# A minibinder against a Prymnesiovirus NADAR domain

The starting design is a 75-residue minibinder that sits with three helices and their connecting loops against a NADAR domain-containing protein from an unclassified Prymnesiovirus. Every structure and binding outcome here comes from computational prediction, not measurement.

Target sequence: MELHIKFHSNAIKPFNKLSNFANIEGGIELDGLIYPSSEHMYQSRKFVDKKRFSVEGDLGVWSGFCLVSDKTNDYWKAKDNIGIIAKMATSKKMILKLGLIKIEGFQSTHELWNTILTKKYEVKEFEEILKKTDNLYLLEFDRNAVKLGSFWGGNSVDNVLYGENTMGKYLMKVRDNL

Starting binder sequence: LSKKRLGILVAIVLAEFAYEAIDKYKEENGLTEDLSSDEISEAFDQYVDEFSDEELDEEMIDRLIAYDPSLEDLR

This is the structural model for those sequences.
């Protein structure tokens, strides 16, 4: 019955932190820039100006919130899913309004995700959370997986797993190497 | 510093739109469960697409001024 963990930004704590939207205190580093979530790091690879997504950039908002408003800072700390900003910034309308410039030839590879997830789960808090999942199947929730399939995620209905669950599989591979 | 501050406020407004879009999408579709990442993207796109370009700019400016009244001259 409980043979898997469905993870998403509002999953039962602490497994909500398996989401790519989760805040990473202190950030994670790639190529000299520090990112406030795995989603920020990932989305940055699609664009020329990767700094925009870092803790020094406007889209990495966490590091800058204290400069804008104490109330705003407390509000967004409580949300614990800052990566949603990085995701929404890459919508069609927002790319244009934000002046983001895509690189050519971006590919979402397993090697890239392995790099990102390894860096996230080397942070002690996240390492401990991933170890708490023991050897359970990790399923990145996607409601539509039953009818439409899903490359990144999946769903479970009547103990049947749907979707390729590529993100969950990448995460379980990182867990195996702890 | 004021240019960096404006960018940060825009990101905050973007996050506000995202949460409002999620709530609206869940209500319209009778959903009580949390949205997947793809559904969040769809909800956001539907939400912002209801604005014309001009209406969206006006709404963003209104929210920016609410956070920082010194931005009134953006109107």
């Amino acid at each position: 019955m409980e043979l898997h963990i469905k993870f998403h930004s509002n999953a039962i704590k602490p497994f909500n932190k398996l989401s790519n939207f989760a805040n990473i205190e202190g950030g994670i580093e790639l190529d000299g820039l520090i990112y406030p979530s795995s989603e920020h790091m990932y989305q940055s690879r699609k664009f020329v100006d990767k700094k925009r997504f870092s803790v020094e950039g406007d889209l990495g908002v966490w590091s800058g919130f204290c400069l804008v408003s104490d109330k705003t800072n407390d509000y967004w700390k409580a949300k614990d899913n800052i990566g949603i900003i990085a995701k929404m910034a890459t919508s069609k309308k927002m790319i244009l309004k934000l002046g983001l410039i895509k690189i050519e030839g971006f590919q979402s590879t397993h090697e890239l995700w392995n790099t990102i997830l390894t860096k996230k789960y080397e942070v002690k808090e996240f390492e401990e959370i991933l170890k708490k999942t023991d050897n359970l199947y990790l399923l990145e929730f996607d409601r539509n997986a039953v009818k439409l399939g899903s490359f990144w995620g999946g769903n479970s209905v009547d103990n049947v797993l749907y979707g390729e669950n590529t993100m969950g599989k990448y995460l379980m591979k990182v867990r195996d190497n702890l | 510093l004021s240019k960096k501050r404006l960018g940060i406020l825009v990101a905050i407004v973007l996050a506000e739109f995202a949460y409002e879009a999620i709530d609206k999408y869940k209500e319209e579709n009778g959903l009580t469960e949390d949205l997947s990442s793809d559904e969040i993207s769809e909800a956001f796109d539907q939400y912002v697409d209801e604005f014309s370009d001009e209406e969206l700019d006006e709404e963003m400016i209104d929210r920016l001024i609410a956070y920082d009244p010194s931005l009134e001259d953006l109107r």

Binder helix 1 lies along a largely nonpolar surface that includes target W76, I84, I85 and M88, while helix 2 sets F44 against target M88 and M94. The acidic loop between them reaches target H8, N10 and R143. Farther along, binder D49 and D57 form salt bridges with target K93 and K97, respectively. Each candidate is made from the running best, initially this design.

## The helical face and its polar borders

Candidate 1: introduce I8M and L56Q, and the result is a large decline in predicted binding. In helix 1, methionine keeps the isoleucine's contacts with target V61 and G64 but trades F65 and V68 for L67. In helix 3, glutamine rests against target K97 as leucine does. A more flexible chain at 8 or a more polar one at 56 could weaken packing, but the two effects cannot be separated.

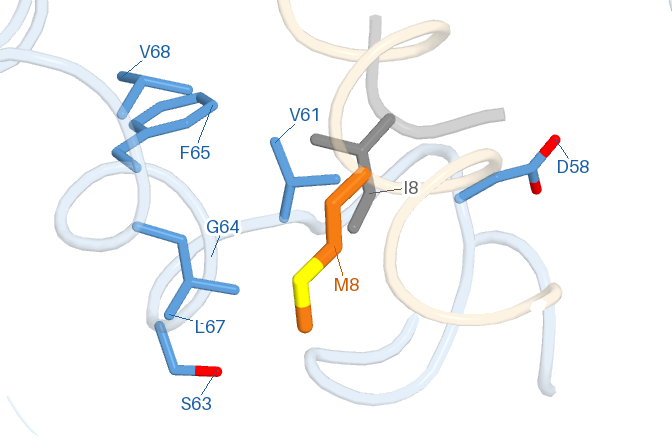
Binder I8M, with the old side chain in gray and the new in orange, near target V61, G64, F65, L67 and V68 in blue. Throughout, dashed lines are the polar contacts of just the one model drawn; the description keeps to bonds found in a majority of the models.

Candidate 2 carries G7N and D45Q, and its predicted affinity sinks below the running best. Asparagine in helix 1 leans on target D58, which glycine only grazes. Glutamine in helix 2 extends a faint contact with target S91 to K92 and K93. Removing a negative charge near those lysines may cost something, though the contacts offer no clear explanation.

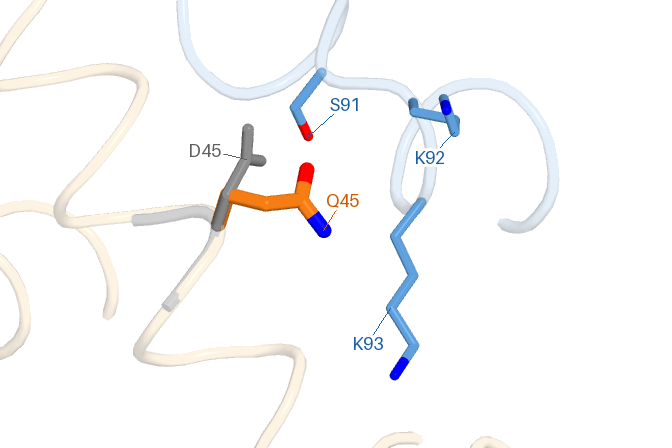
Binder D45Q beside target S91, K92 and K93.

In candidate 3, R5L and F44Y are predicted to render the binder far less potent at binding the target. Leucine in helix 1 cannot make the arginine's hydrogen bond to the backbone of target L67. Tyrosine keeps target M88 but loses S91 and M94, perhaps because its hydroxyl is awkward in nonpolar surroundings. The binder shifts, separating its I12 from target F65 and its Y19 from target W76 and K79. Either mutation could be responsible.

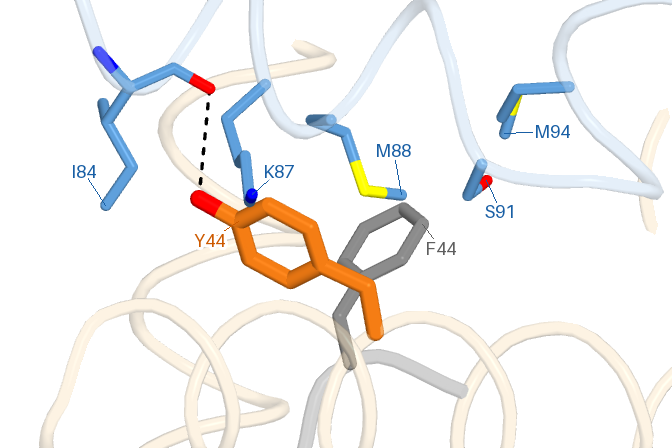
Binder F44Y with target I84, K87, M88, S91 and M94.

Candidate 4, mutations E33M and E39D: predicted affinity is down. In the loop, methionine still lies against target R143 but gives up the glutamate's salt bridge. Aspartate in helix 2 retains its own bridge to R143 and adds a hydrogen bond to target N144, while binder Y25 gains one to R143. The lost charge pair may outweigh these additions, although neither mutation is tested alone.

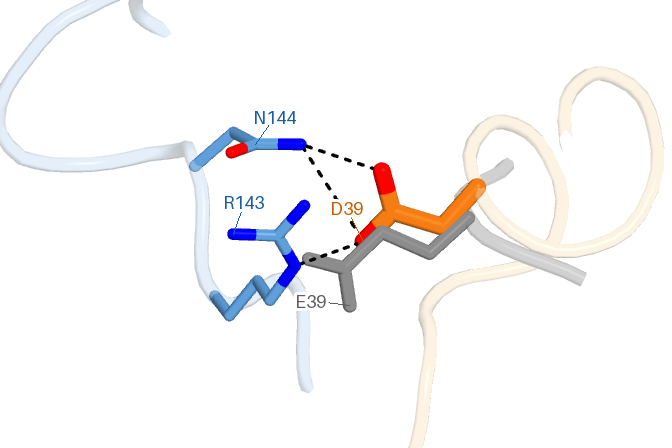
Binder E39D next to target R143 and N144.

## The nonpolar surface from target M88 to W76

All told, candidate 5, the F44M variant, is predicted to bind much more weakly. Methionine in helix 2 still reaches target M88 and M94 but leaves S91, and the binder settles differently. Binder A15 and Y19 lose target W76, and Y19 also loses K79. New contacts from binder A11 to target W62 and from binder D45 to target K92 and K93 do not compensate. The rigid phenyl ring plausibly seats the helices in a way that a flexible chain cannot.

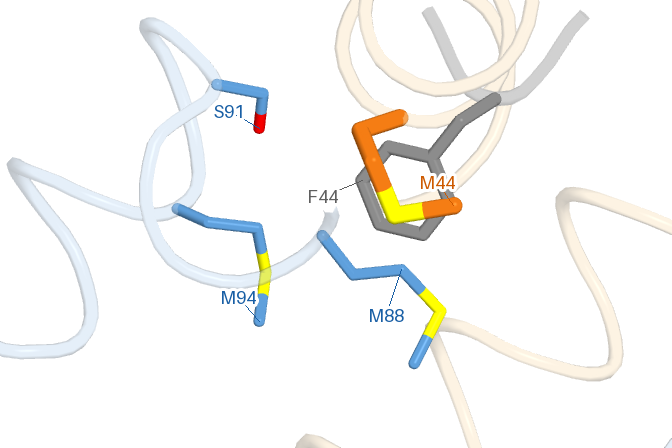
Binder F44M alongside target M88, S91 and M94.

When introduced in candidate 6, L14F impairs predicted binding. This helix 1 leucine nestles among target M88, A89 and M94, and phenylalanine keeps those neighbors while adding I85. The ring may simply fit the space less well, since touching more of the target does not guarantee better packing.

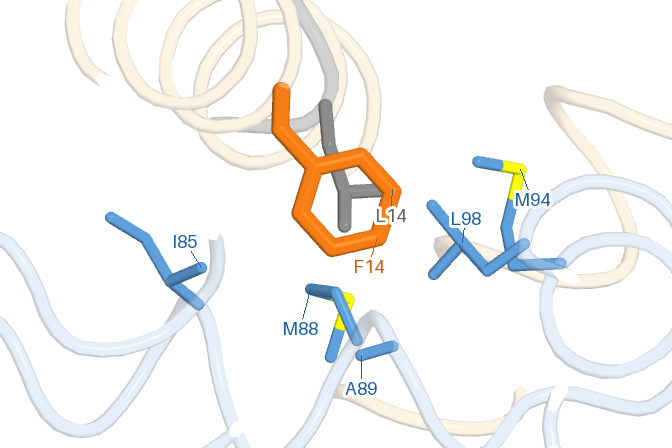
Binder L14F among target I85, M88, A89, M94 and L98.

Candidate 7: introduce I12L, and predicted binding improves. Isoleucine at this helix 1 position meets target F65, T72 and W76, whereas leucine meets V68 and W76. Moving the branch one carbon outward preserves size and hydrophobicity, and may suit both the helix and the surface beside the tryptophan. I12L is carried forward in the new running best.

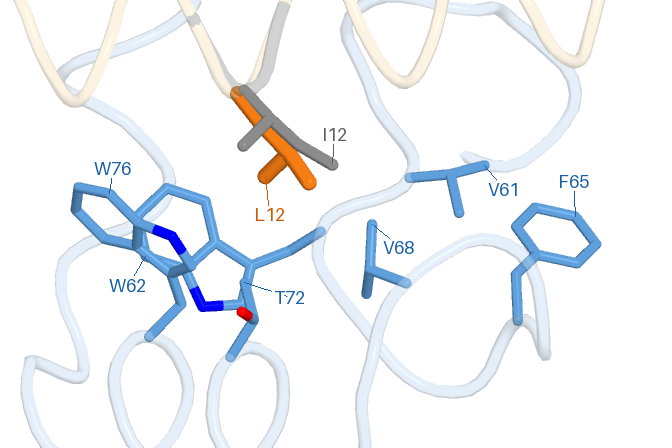
Binder I12L near target F65, V68, T72 and W76.

## The acidic loop and the helices it joins

Candidate 8 pairs E16G with D34Q, and its computed affinity falls far below the running best. Binder D34 in the loop hydrogen-bonds to target H8 and N10, including the N10 backbone. The longer glutamine stays against target H8 and F141 and bonds to N10, but loses the H8 and backbone bonds. At position 16, a glancing contact with target W76 gives way to one with C66, and glycine may loosen helix 1. The binder moves, its A11 leaving target L59 and its L14 leaving target A89 and M94. Both mutations are plausible causes.

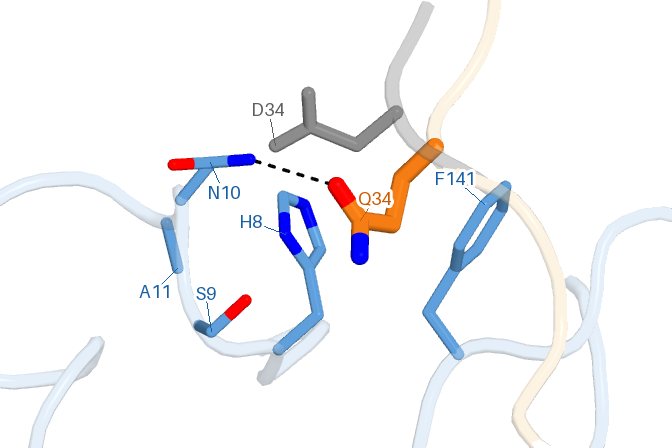
Binder D34Q with target H8, S9, N10 and F141.

In candidate 9, A11G and V48L are expected to make the binder more potent at binding the target. Glycine in helix 1 gives up the alanine's contact with target L59 and only brushes I85. Leucine in helix 2 keeps the valine's packing and backbone hydrogen bond with target K93, and its extra reach brings in M88 and M94.

Elsewhere, binder K4 gains target V61, binder L14 gains target I85 and M88, and binder D38 is no longer close to the like-charged target D142. Binder I40 and F44 lose target M88 and S91, respectively. Fuller packing around the methionines may explain the gain, but credit belongs to the pair, and both mutations join I12L in the running best.

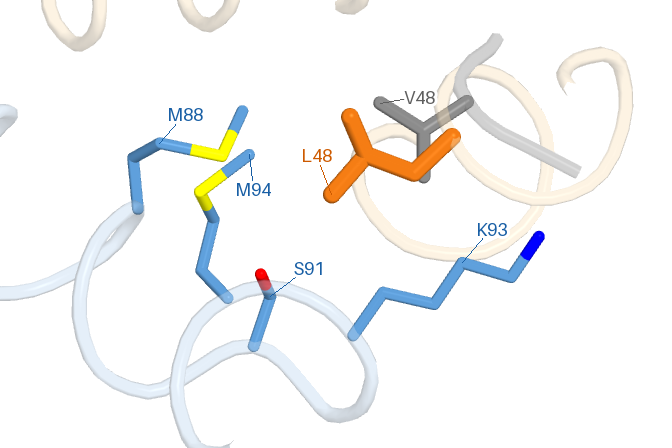
Binder V48L beside target M88, S91, K93 and M94.

## The rim at target K97, N10 and V61

Candidate 10, mutation D57H: predicted affinity is essentially flat. Histidine in helix 3 stays against target K97, replacing the salt bridge with a hydrogen bond, and binder D53 gains a salt bridge to target K93. Helix 1 contacts with target W76 and K79 are partly exchanged for ones with Y75 and A78. The trades appear to balance, and the running best stands.

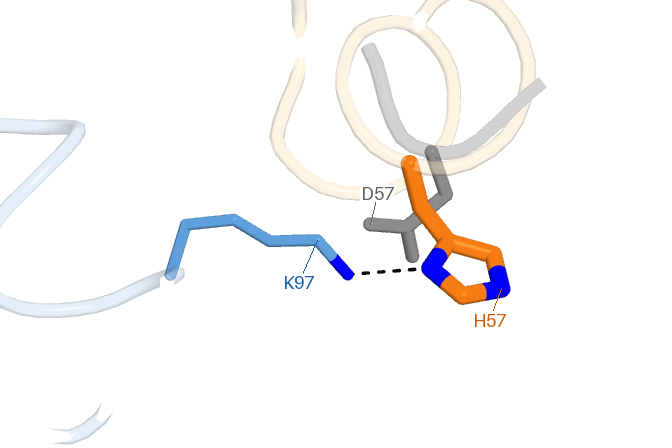
Binder D57H next to target K97.

Overall, candidate 11, the D34N variant, is modelled as binding about as well as the running best. Asparagine keeps a hydrogen bond to target N10 and lies against H8 and F141, though the bonds to H8 and the N10 backbone go. This loop position seems able to spare its charge when size is preserved. The mutation is not kept.

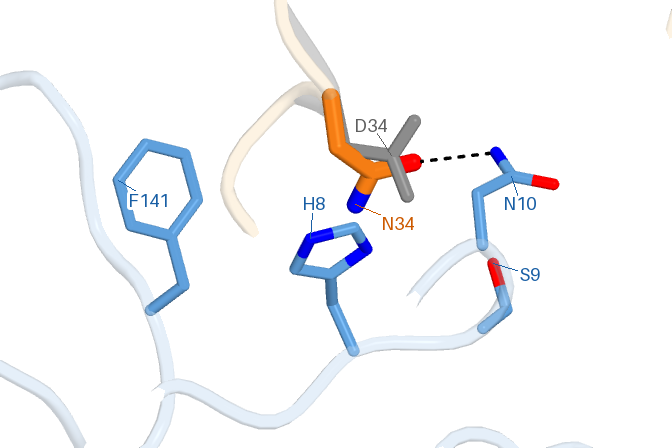
Binder D34N near target H8, S9, N10 and F141.

When introduced in candidate 12, D57E has little effect on predicted binding. The longer acid preserves the salt bridge to target K97 without the aspartate's close packing, which seems sufficient here. Binder E16 and Y19 pick up target Y75 and A78, respectively, while binder A15 and Y19 leave the target's W76 and K79 patch. The running best retains D57.

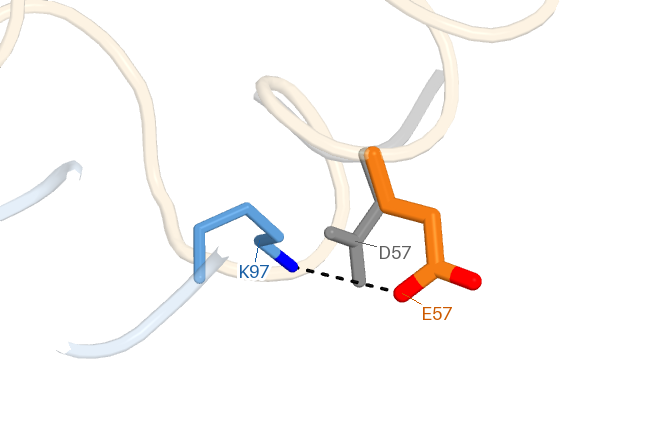
Binder D57E with target K97.

Candidate 13: introduce K4L and D57N, and there is no real shift in predicted binding. Leucine in helix 1 touches target V61 just as lysine does, suggesting that a hydrocarbon stretch is all this contact needs. Asparagine remains against target K97, with a hydrogen bond in place of the salt bridge. Neither mutation is carried forward.

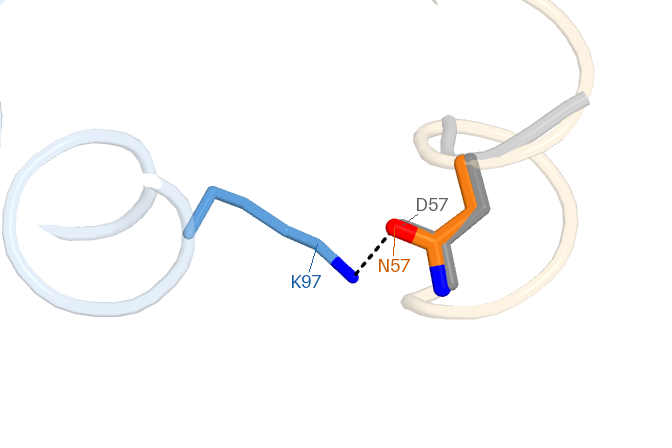
Binder D57N beside target K97.

Candidate 14 carries I8L, and its predicted affinity stays about level with the running best. The side chain exchanges target V61 and S63 for F65, another suitable nonpolar partner. Farther along helix 1, A15 loses target W76, and Y19 moves from target W76 and K79 to K77 and A78. Either branched isomer appears acceptable, and I8 stays.

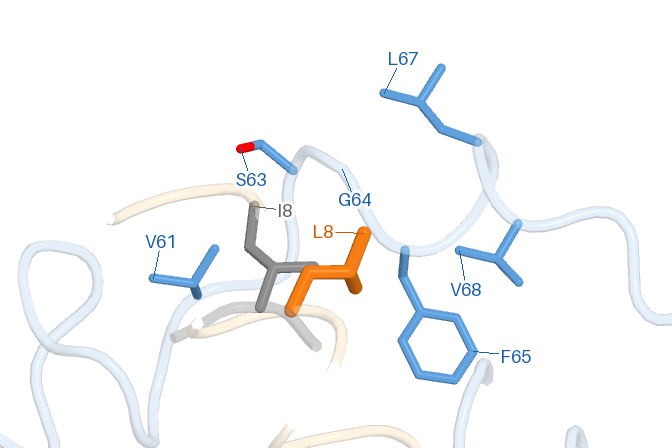
Binder I8L near target V61, S63 and F65.

## The target's lysine edge and the helix 1 face

In candidate 15, D49Q and F51D are predicted to leave the binder far less able to bind the target. In the running best, D49 in helix 2 only skims target K93, while F51 in the following loop hydrogen-bonds to it through the backbone. The variant cannot be placed reliably on the target, so its contacts are unknown. Replacing an aromatic ring with a charge might unsettle the loop, but that is conjecture.

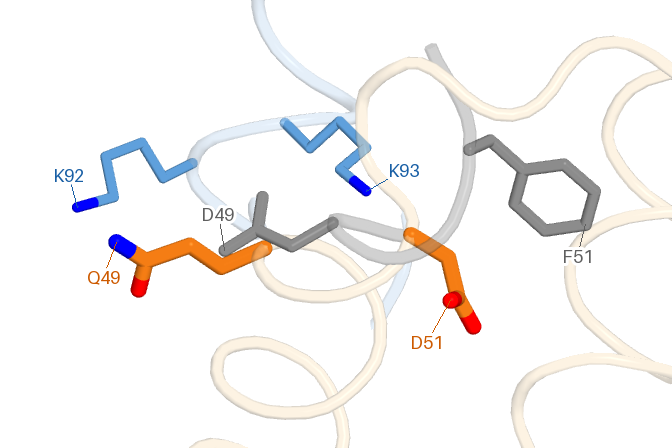
Binder F51D and D49Q with target K92 and K93.

Candidate 16, mutation A18L: predicted affinity is sharply down. Leucine in helix 1 meets the same target residues as alanine, I84 and M88, but the binder is displaced. Its K4 and I8 lose target V61, its L12 trades target W76 for V68, and its A15 picks up target F65 and V68. The likely reading is that a methyl group allows a close approach and the larger chain acts as a wedge.

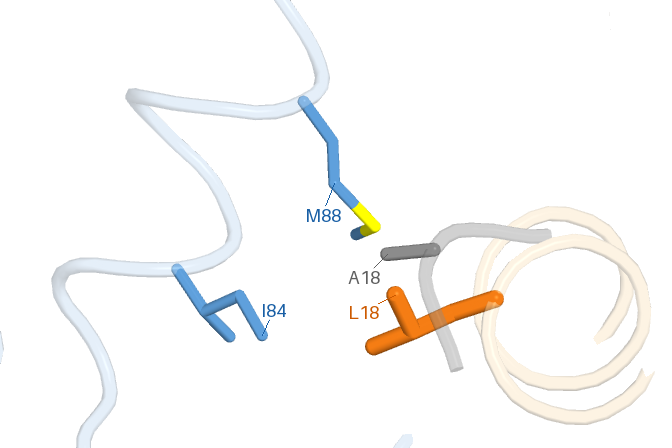
Binder A18L alongside target I84 and M88.

All told, candidate 17, the Y19L variant, is predicted to bind much like the running best. Tyrosine in helix 1 lies against target W76, K79 and I84 and hydrogen-bonds to N81, while leucine touches only D74. Binder L12 and A15 also lose target W76, and L12 gains Y75. The contacts do not explain why so much change costs so little. Y19 is retained.

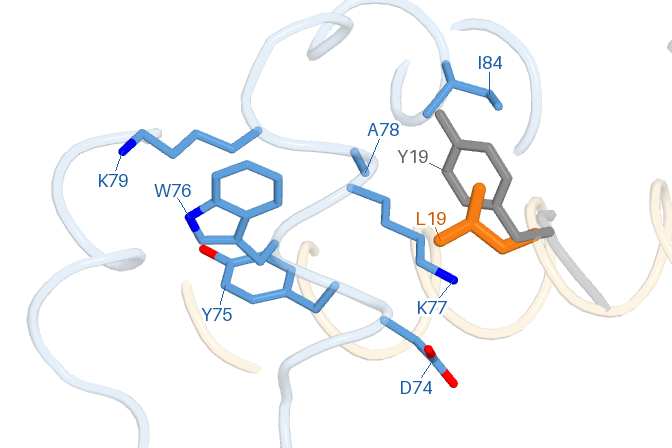
Binder Y19L with target D74, Y75, W76, K79 and I84.

When introduced in candidate 18, L9I and D57Y severely impair predicted binding. Neither residue at helix 1 position 9 holds a lasting contact with the target, and tyrosine at 57 abandons target K97. The binder repositions, losing the grip of its K4 and I8 on target V61 and of its L12 on target W76, while its I22, S36 and F44 find target I84, N144 and S91, respectively. The lost lysine partner, isoleucine's lower helix preference, or both may be at fault. Neither mutation is kept.

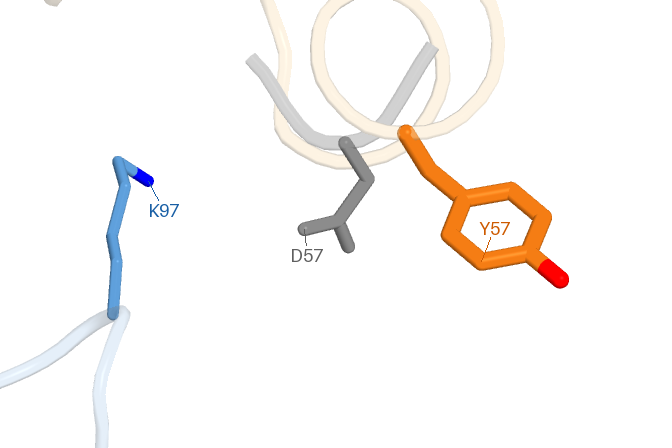
Binder D57Y and target K97.

## The interface as a whole

The overall best is candidate 9, which carries A11G, I12L and V48L and is predicted to bind far better than the starting design, with a confidently modelled interface.

Final binder sequence: LSKKRLGILVGLVLAEFAYEAIDKYKEENGLTEDLSSDEISEAFDQYLDEFSDEELDEEMIDRLIAYDPSLEDLR

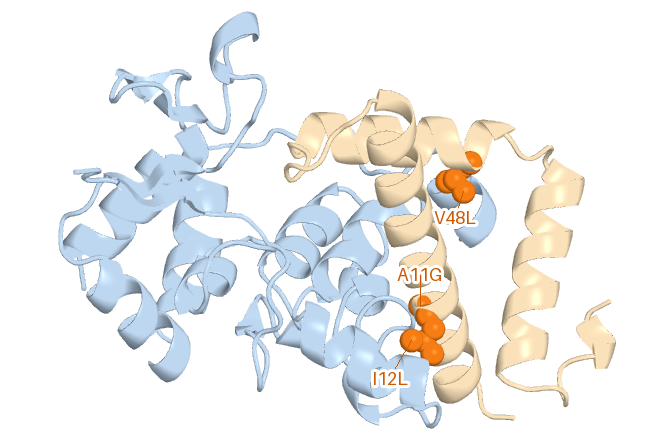
The whole final complex, with the target in pale blue, the binder in pale orange and the side chains that differ from the start as orange spheres.

The predictions favor a closely fitted nonpolar face over target I84, I85, M88 and M94, extending toward W76. On the binder, that means leucine at 12 and 14, a small alanine at 18, phenylalanine at 44, and leucine at 48 together with glycine at 11. Shape appears to matter more than bulk: F14, L18 and M44 each lower predicted binding on their own.

Around this core, the predictions favor acids at binder 33 and 39 facing target R143, aspartate or asparagine at binder 34 for target H8 and N10, and a side chain at binder 57 that makes a salt bridge or hydrogen bond with target K97. Binder positions 4, 8 and 19 tolerate leucine. On the less direct evidence of paired mutations, the predictions also argue against glycine at 16, glutamine at 34, tyrosine at 44 or 57, and aspartate at 51.